# Shaping an antibody interface against PLK4

PLK4 is a human serine/threonine kinase that controls centriole duplication, and the target here is its cryptic POLO box 1 domain. The site spans a pair of strands, the loop between them, and a neighboring helix with its tail.

Target sequence: TLRSITSPLVAHRLKPIRQKTKKAVVSILDSEEVCVELVKEYASQEYVKEVLQISSDGNTITIYYPNGGRGFPLADRPPSPTDNISRYSFDNLPEKYWRKYQYASRFVQLVRSK

Starting antibody variable domains: VH: EVQLVQSGAEVKKPGSSVKVSCKASGGTYSSYIVSWVRQAPGQGLEWMGAIIPKADLTNYAQKFQGRVTITADESTSTAYMELSSLRSEDTAVYYCARVQFLTLTFEYWGQGTLVTVSS VL: NFMLTQPHSVSESPGKTVTISCTRSSGSILSSPVQWYQQRPGSAPTTVIYENNLRPSGVPDRFSGSIDSSSNSASLTISGLKTEDEADYYCQSVIIDPILFIFGGGTKLTVL

Structure prediction before any mutation:
């Protein structure tokens, strides 16, 4: 499968950056972690509904749903983690999160190619 | 929804240069890639190069390296493609496109600009 | 760098199913997403499939995309063919470092 041939992303030594896309915000934090915030619009305001935070070596993925799943207003940084976080290794990441991980990996590759 | 409007058709002589503009309007702010693709009469799509304006990053297809320059002016939401040392085989429709930053899909295309190179 | 090879033309009758292949010359087809575009005469291309098998809003579900790792290829399948499906179809993939977009040579679909 695609996953079986893919190595974890590596974000070491990349400078912080935050980029808004159509449906998400992707960022590299001061900690060198990579963050994908899924954004939905509600009542003319954008909210972060789901966050994937990926370690700089790509091997640890932390997932949480801000504000108990109600979402948190989009800001200049990811919302703080809530209670009820889920944490996975790269090798055990559930399939439903894999495409979002791939987006983070593509983002890191684009930033590194500069 | 983004619309891309390109500058009008041009007739050029061999050895000259052409600069095509691509102005974006509508839609929301997003990170994006602007790519240029040409299509000679009766032929397929041929990728020329791309720019990621917010990263100040450009790359060109090897075939066009040294002859093509792609730039962007974010203040006017306009990208440019300049092709130099024109030859008759450069006669084509030139498209700009906005490529979605993460899916890498050519989501929005300009209407195309016909460049005819003839003596 | 790799090439994407498509058949030059395919044809089929209305109501039938056609499959257009897109074979990657080196490296795995699984390494990068494959998109499909439809281009009618005189018009810019439009997306019919992205991320291997996803449809943009407004594209009928009779358009589908698939990947076959054993033949190192992607396929666009159009069922229930209609005369308006007559067009050129292009697959596209990418190399990211450095960014380089690759188009297949295109396939002319004729609906007889």

Everything said here about structure and binding comes from computational prediction, not from measurement. Numbering runs sequentially along each chain. Antibody residues are marked heavy-chain or light-chain, and unmarked ones belong to PLK4. Each round modifies the parent sequence, the best design up to that point.

## The helix, its tail and the nearby loop

What happens with heavy-chain L to Y at position 57 and light-chain P to E at position 33? The leucine rests against K114, the proline against R106. Computed binding drops sharply, and the antibody cannot be placed reliably, so contacts cannot tell us which change is responsible.

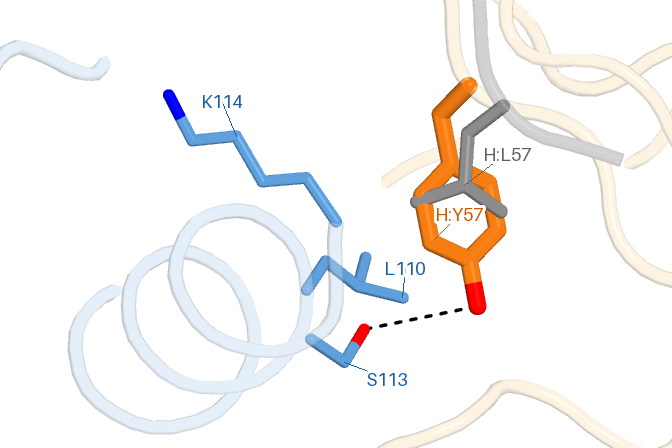
Heavy-chain L to Y at position 57 near L110, S113 and K114, with the old side chain gray, the new one orange and target residues blue. Throughout, dashed lines are the polar contacts of just the one model drawn; some don't hold up in repeat predictions, and the text doesn't count them.

How about heavy-chain S to Q at position 30 with light-chain E to Y at position 51? The serine touches T21, while the glutamate hydrogen-bonds to Y103 and forms a salt bridge with R106. The modelled interaction gets far weaker, with no dependable arrangement. A bulky ring may not suit the glutamate's polar surroundings, though either change could contribute.

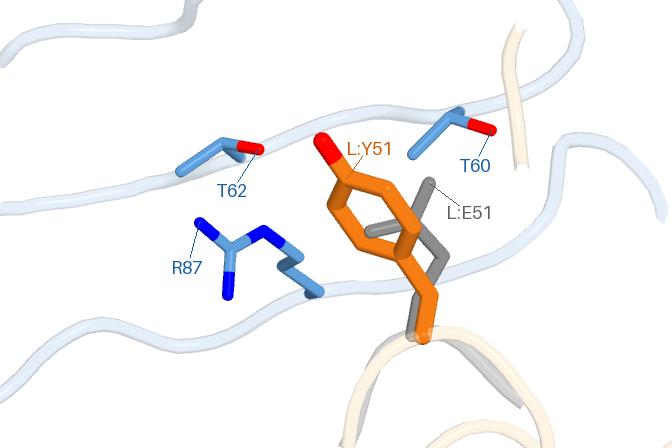
Light-chain E to Y at position 51, with the old antibody overlaid on the new pose near T60, T62 and R87.

What if heavy-chain L to R at position 57 accompanies light-chain P to I at position 33? The old residues contact K114 and R106, respectively. Computed binding goes up, and this becomes the parent sequence. Both contacts survive, and the arginine adds a hydrogen bond to the S113 backbone. Its reach may help, as may the isoleucine's fit against R106.

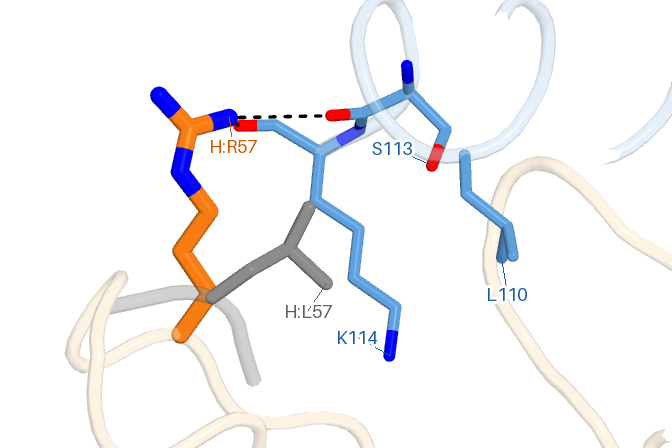
Heavy-chain L to R at position 57 beside L110, S113 and K114.

What comes of two heavy-chain changes, S to T at position 30 and F to I at position 101? The serine touches K20 and T21, and the phenylalanine meets T21, F107 and L110. The modelled interaction gets slightly stronger, so both carry forward. Threonine keeps the same partners while isoleucine loses F107, leaving the small gain unexplained.

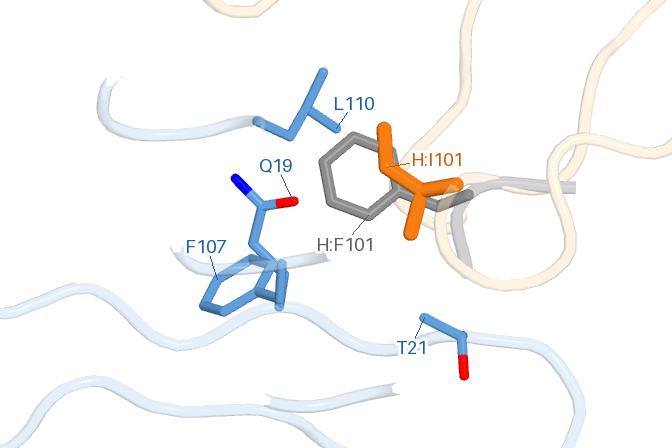
Heavy-chain F to I at position 101 among Q19, T21, F107 and L110.

## The strand edge and the helix face

How does the heavy chain take S to D at position 31 plus Q to Y at position 100? The serine hydrogen-bonds to Q19 and pairs backbones with K20, while the glutamine grazes K22. Computed binding goes down. Tyrosine gains a hydrogen bond to T21, but aspartate loses the one to Q19, which may matter more.

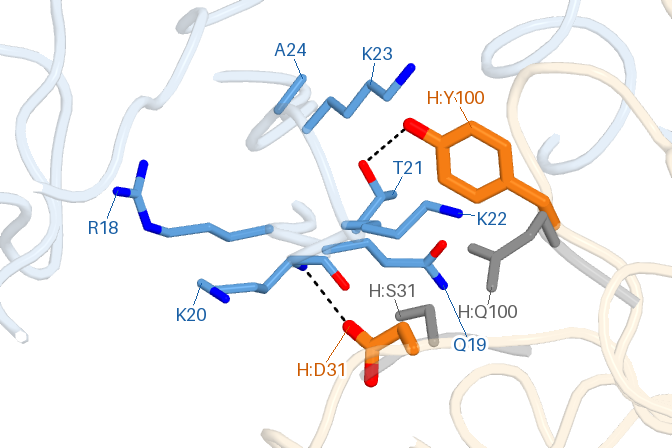
Heavy-chain S to D at position 31 and Q to Y at position 100, alongside R18 through A24.

What does light-chain I to N at position 96 do alone? The isoleucine lies across R106, Q109 and L110. The result is a much weaker modelled interaction. Asparagine only brushes Q109, suggesting that this stretch of helix needs a nonpolar partner.

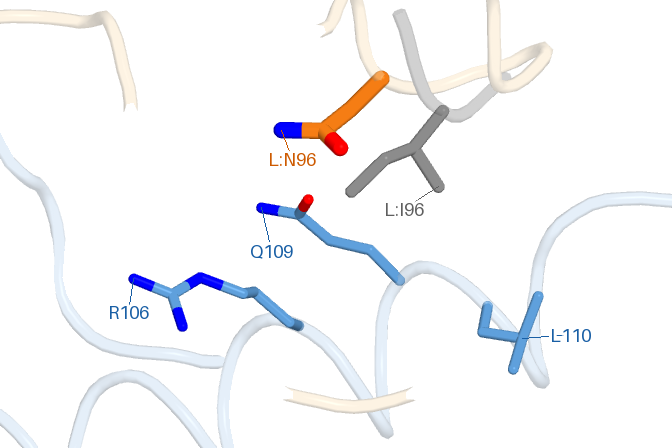
Light-chain I to N at position 96 facing R106, Q109 and L110.

And heavy-chain T to D at position 30, where threonine touches K20 and T21? Computed binding holds about level, and the parent sequence stays. Aspartate keeps only K20, but heavy-chain Y29 and Q100 pick up T21, perhaps compensating.

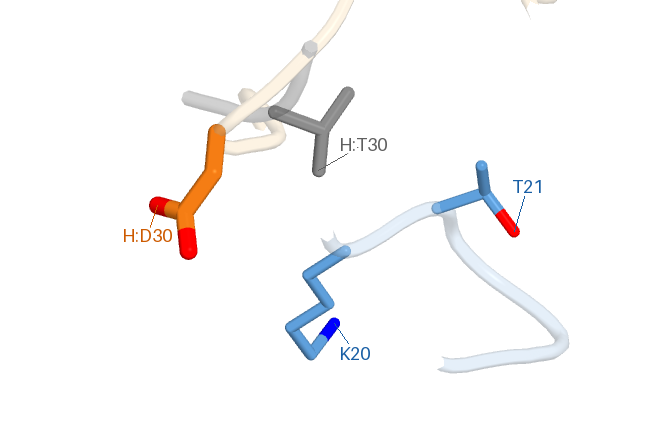
Heavy-chain T to D at position 30 beside K20 and T21.

## The helix arginines and the flanking polar contacts

What follows from light-chain E to I at position 51 and D to L at position 97? The glutamate now forms salt bridges with R99 and R106 and hydrogen-bonds to Y103. The aspartate touches S113 and bonds to the K114 backbone. Computed binding falls steeply, and the antibody's placement is uncertain. Neither new side chain can form hydrogen bonds, a plausible cause.

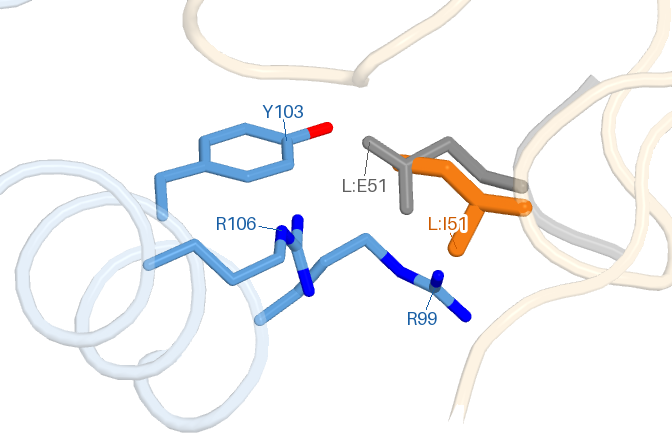
Light-chain E to I at position 51 with R99, Y103 and R106.

How does heavy-chain S to D at position 31 fare with light-chain D to W at position 97? The outgoing residues hydrogen-bond to Q19 and the K114 backbone, respectively. The modelled interaction weakens. Tryptophan finds K114 and the R112 backbone, but the Q19 hydrogen bond disappears again, casting suspicion on the heavy-chain aspartate.

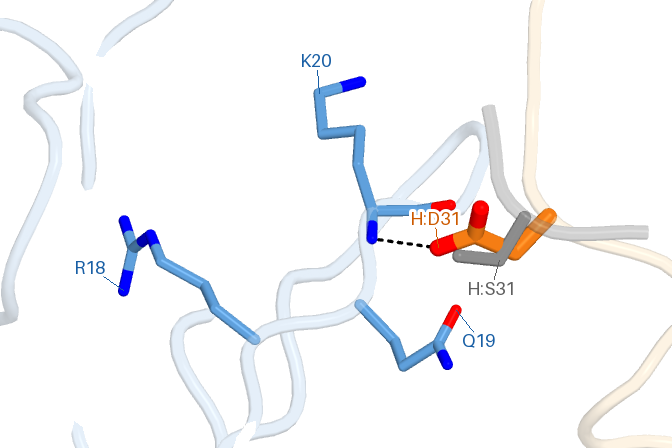
Heavy-chain S to D at position 31 next to R18, Q19 and K20.

What about heavy-chain L to D at position 102 with light-chain E to W at position 51? The leucine nestles among T21, V26 and Y103, and the glutamate engages R99, Y103 and R106. Computed binding plunges, leaving no trustworthy structure. Putting a charge in a largely nonpolar spot and a large ring in a polar one could each be costly.

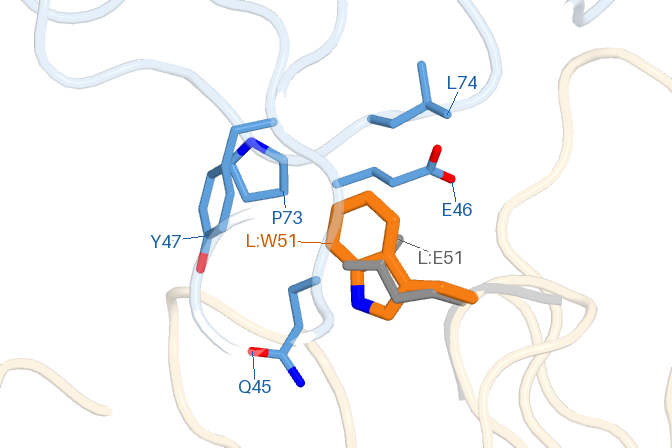
Light-chain E to W at position 51, with the old antibody overlaid on the new pose near Q45, E46, Y47, P73 and L74.

What is the effect of light-chain D to S at position 97? The aspartate meets S113 and the K114 backbone. The modelled interaction is essentially unchanged, and the change is not kept. Serine only skims Q109 and S113, so the aspartate's contacts appear dispensable.

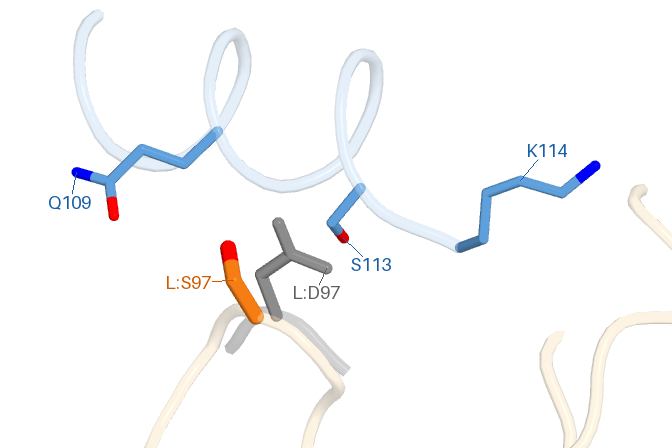
Light-chain D to S at position 97 near Q109, S113 and K114.

## Around the helix's aromatic residues

Where does heavy-chain T to M at position 103 lead? The threonine sits in light contact with the target's Y103 and R106. Computed binding declines. Methionine makes only glancing contacts, while light-chain E51 loses its hold on Y103. The longer side chain may disturb that neighboring interaction.

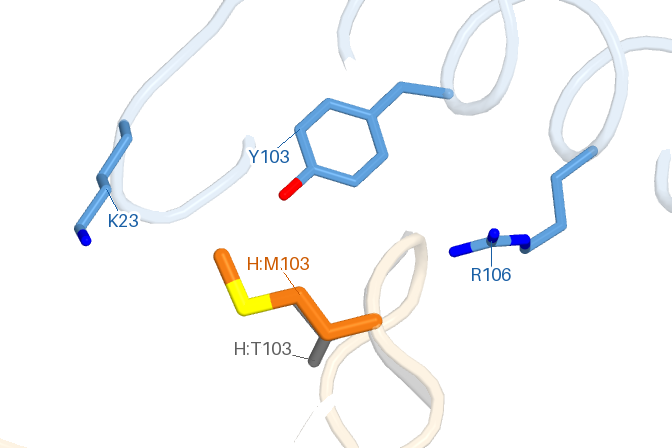
Heavy-chain T to M at position 103 with K23, Y103 and R106.

And heavy-chain K to F at position 54, where lysine hardly reaches R18 and Q19? The modelled interaction gets stronger, and the change joins the parent sequence. The ring settles against I17, Q19 and F107, probably covering a nonpolar patch between strand and helix that lysine leaves unused.

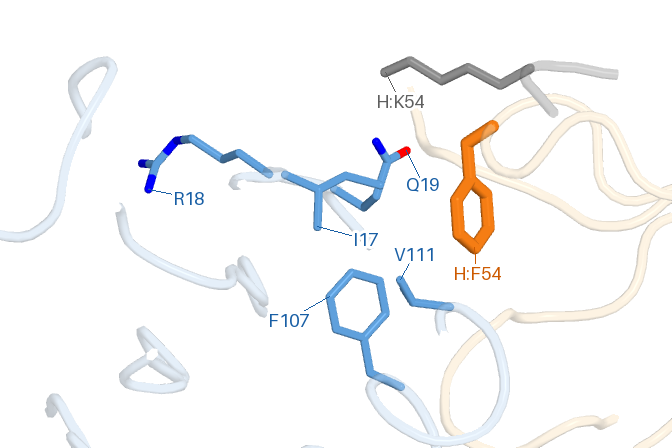
Heavy-chain K to F at position 54 among I17, R18, Q19, F107 and V111.

What happens with light-chain E to N at position 51 and D to Q at position 97? The glutamate holds R99, Y103 and R106, and the aspartate touches S113. Computed binding stays about the same, so the parent sequence stands. Asparagine hydrogen-bonds to R99 through backbone and also to R106, while glutamine bonds to the Q109 backbone. Neutral polar contacts can apparently replace the salt bridges, at least in this pairing.

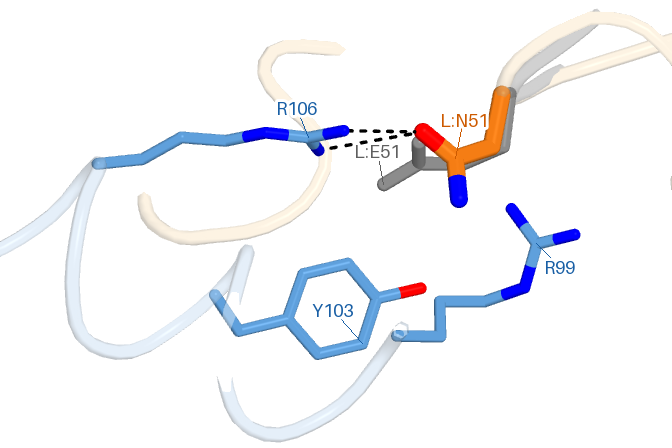
Light-chain E to N at position 51 beside R99, Y103 and R106.

## From the strand loop across the helix

How does heavy-chain Q to Y at position 100 behave alone? The glutamine now rests on T21. There is no real shift in the modelled interaction, and glutamine stays. Tyrosine hydrogen-bonds to T21 and touches K22, but heavy-chain F54 loses I17, perhaps offsetting that. Although the parent sequence differs, this further implicates heavy-chain D31 in the earlier paired decline.

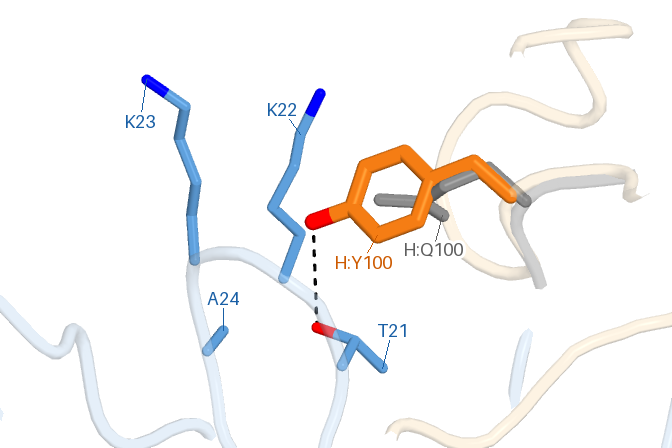
Heavy-chain Q to Y at position 100 alongside T21, K22, K23 and A24.

What does light-chain I to N at position 96 do in the current parent sequence? The isoleucine still spans R106, Q109 and L110. Computed binding goes down. This time asparagine hydrogen-bonds to Q109, but that seems a poor trade for contact with R106 and L110.

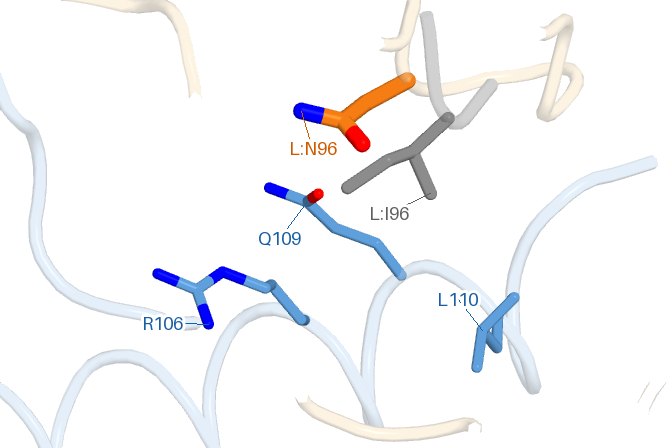
Light-chain I to N at position 96 with R106, Q109 and L110.

How about light-chain N to W at position 53, where asparagine just grazes R99? The modelled interaction is about as strong as before, and the change is dropped. Tryptophan also only grazes R99, so its extra bulk seems to find little to cover.

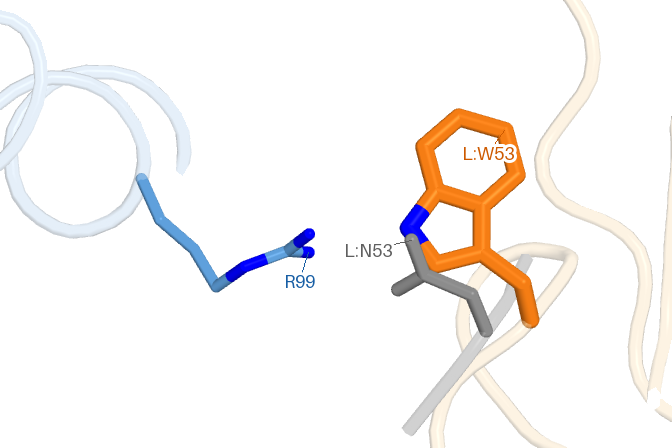
Light-chain N to W at position 53 near R99.

What results from heavy-chain I to L at position 52 with light-chain L to G at position 30? The old residues make faint contact with L110 and L2, respectively. Computed binding scarcely moves, and the parent sequence is retained. The replacements touch the same partners just as faintly, suggesting that neither position bears much load.

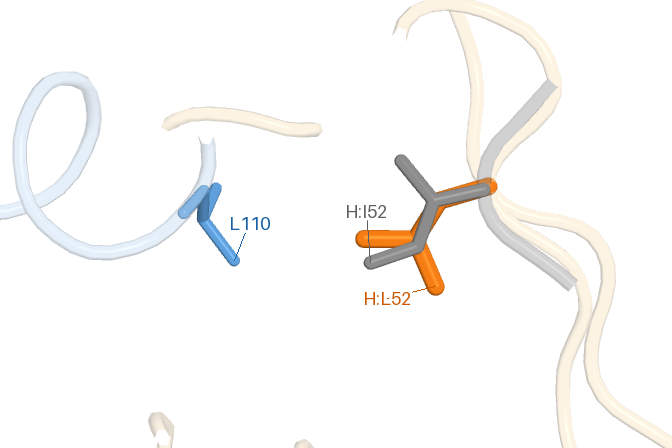
Heavy-chain I to L at position 52 beside L110.

## What this surface wants from a binder

The best design overall is: VH: EVQLVQSGAEVKKPGSSVKVSCKASGGTYTSYIVSWVRQAPGQGLEWMGAIIPFADRTNYAQKFQGRVTITADESTSTAYMELSSLRSEDTAVYYCARVQILTLTFEYWGQGTLVTVSS VL: NFMLTQPHSVSESPGKTVTISCTRSSGSILSSIVQWYQQRPGSAPTTVIYENNLRPSGVPDRFSGSIDSSSNSASLTISGLKTEDEADYYCQSVIIDPILFIFGGGTKLTVL

It differs from the start at heavy-chain T30, F54, R57 and I101 and at light-chain I33, and its predicted binding is far stronger.

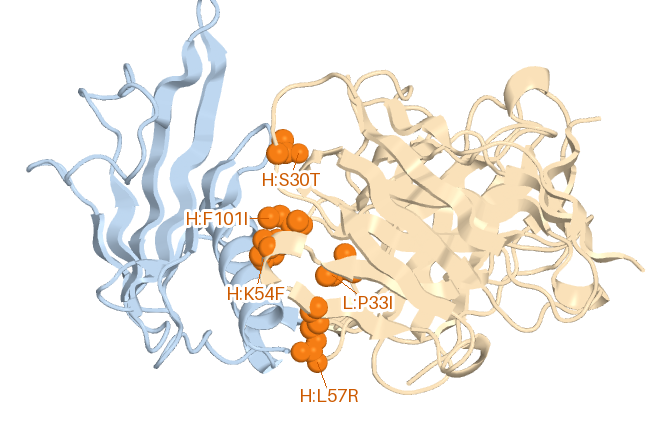
The whole final complex, with PLK4 pale blue, the antibody pale orange and side chains that differ from the start as orange spheres.

The predictions favor nonpolar side chains across the strands and helix: heavy-chain F54 against I17 and F107, heavy-chain L102 against V26 and Y103, and light-chain I96 along R106, Q109 and L110. Single changes support the phenylalanine and isoleucine, while the case for the leucine rests on its contacts and a paired change. Heavy-chain R57 at the tail and light-chain I33 on R106 are favored together.

Around those contacts, the models prefer well-placed polar groups. Heavy-chain S31 supplies a hydrogen bond to Q19. Light-chain position 51 suits a polar partner for R99 and R106, either glutamate or, in the pairing tested, asparagine. Heavy-chain positions 30, 52 and 100 and light-chain positions 30, 53 and 97 tolerate some variation.

The predictions argue against asparagine at light-chain position 96 and methionine at heavy-chain position 103. On the less certain evidence of paired changes, they also disfavor nonpolar or aromatic residues at light-chain position 51, aspartate at heavy-chain position 31 or 102, and heavy-chain Y57 combined with light-chain E33. Although the site is rich in lysine and arginine, no round that adds an acidic residue raises computed binding.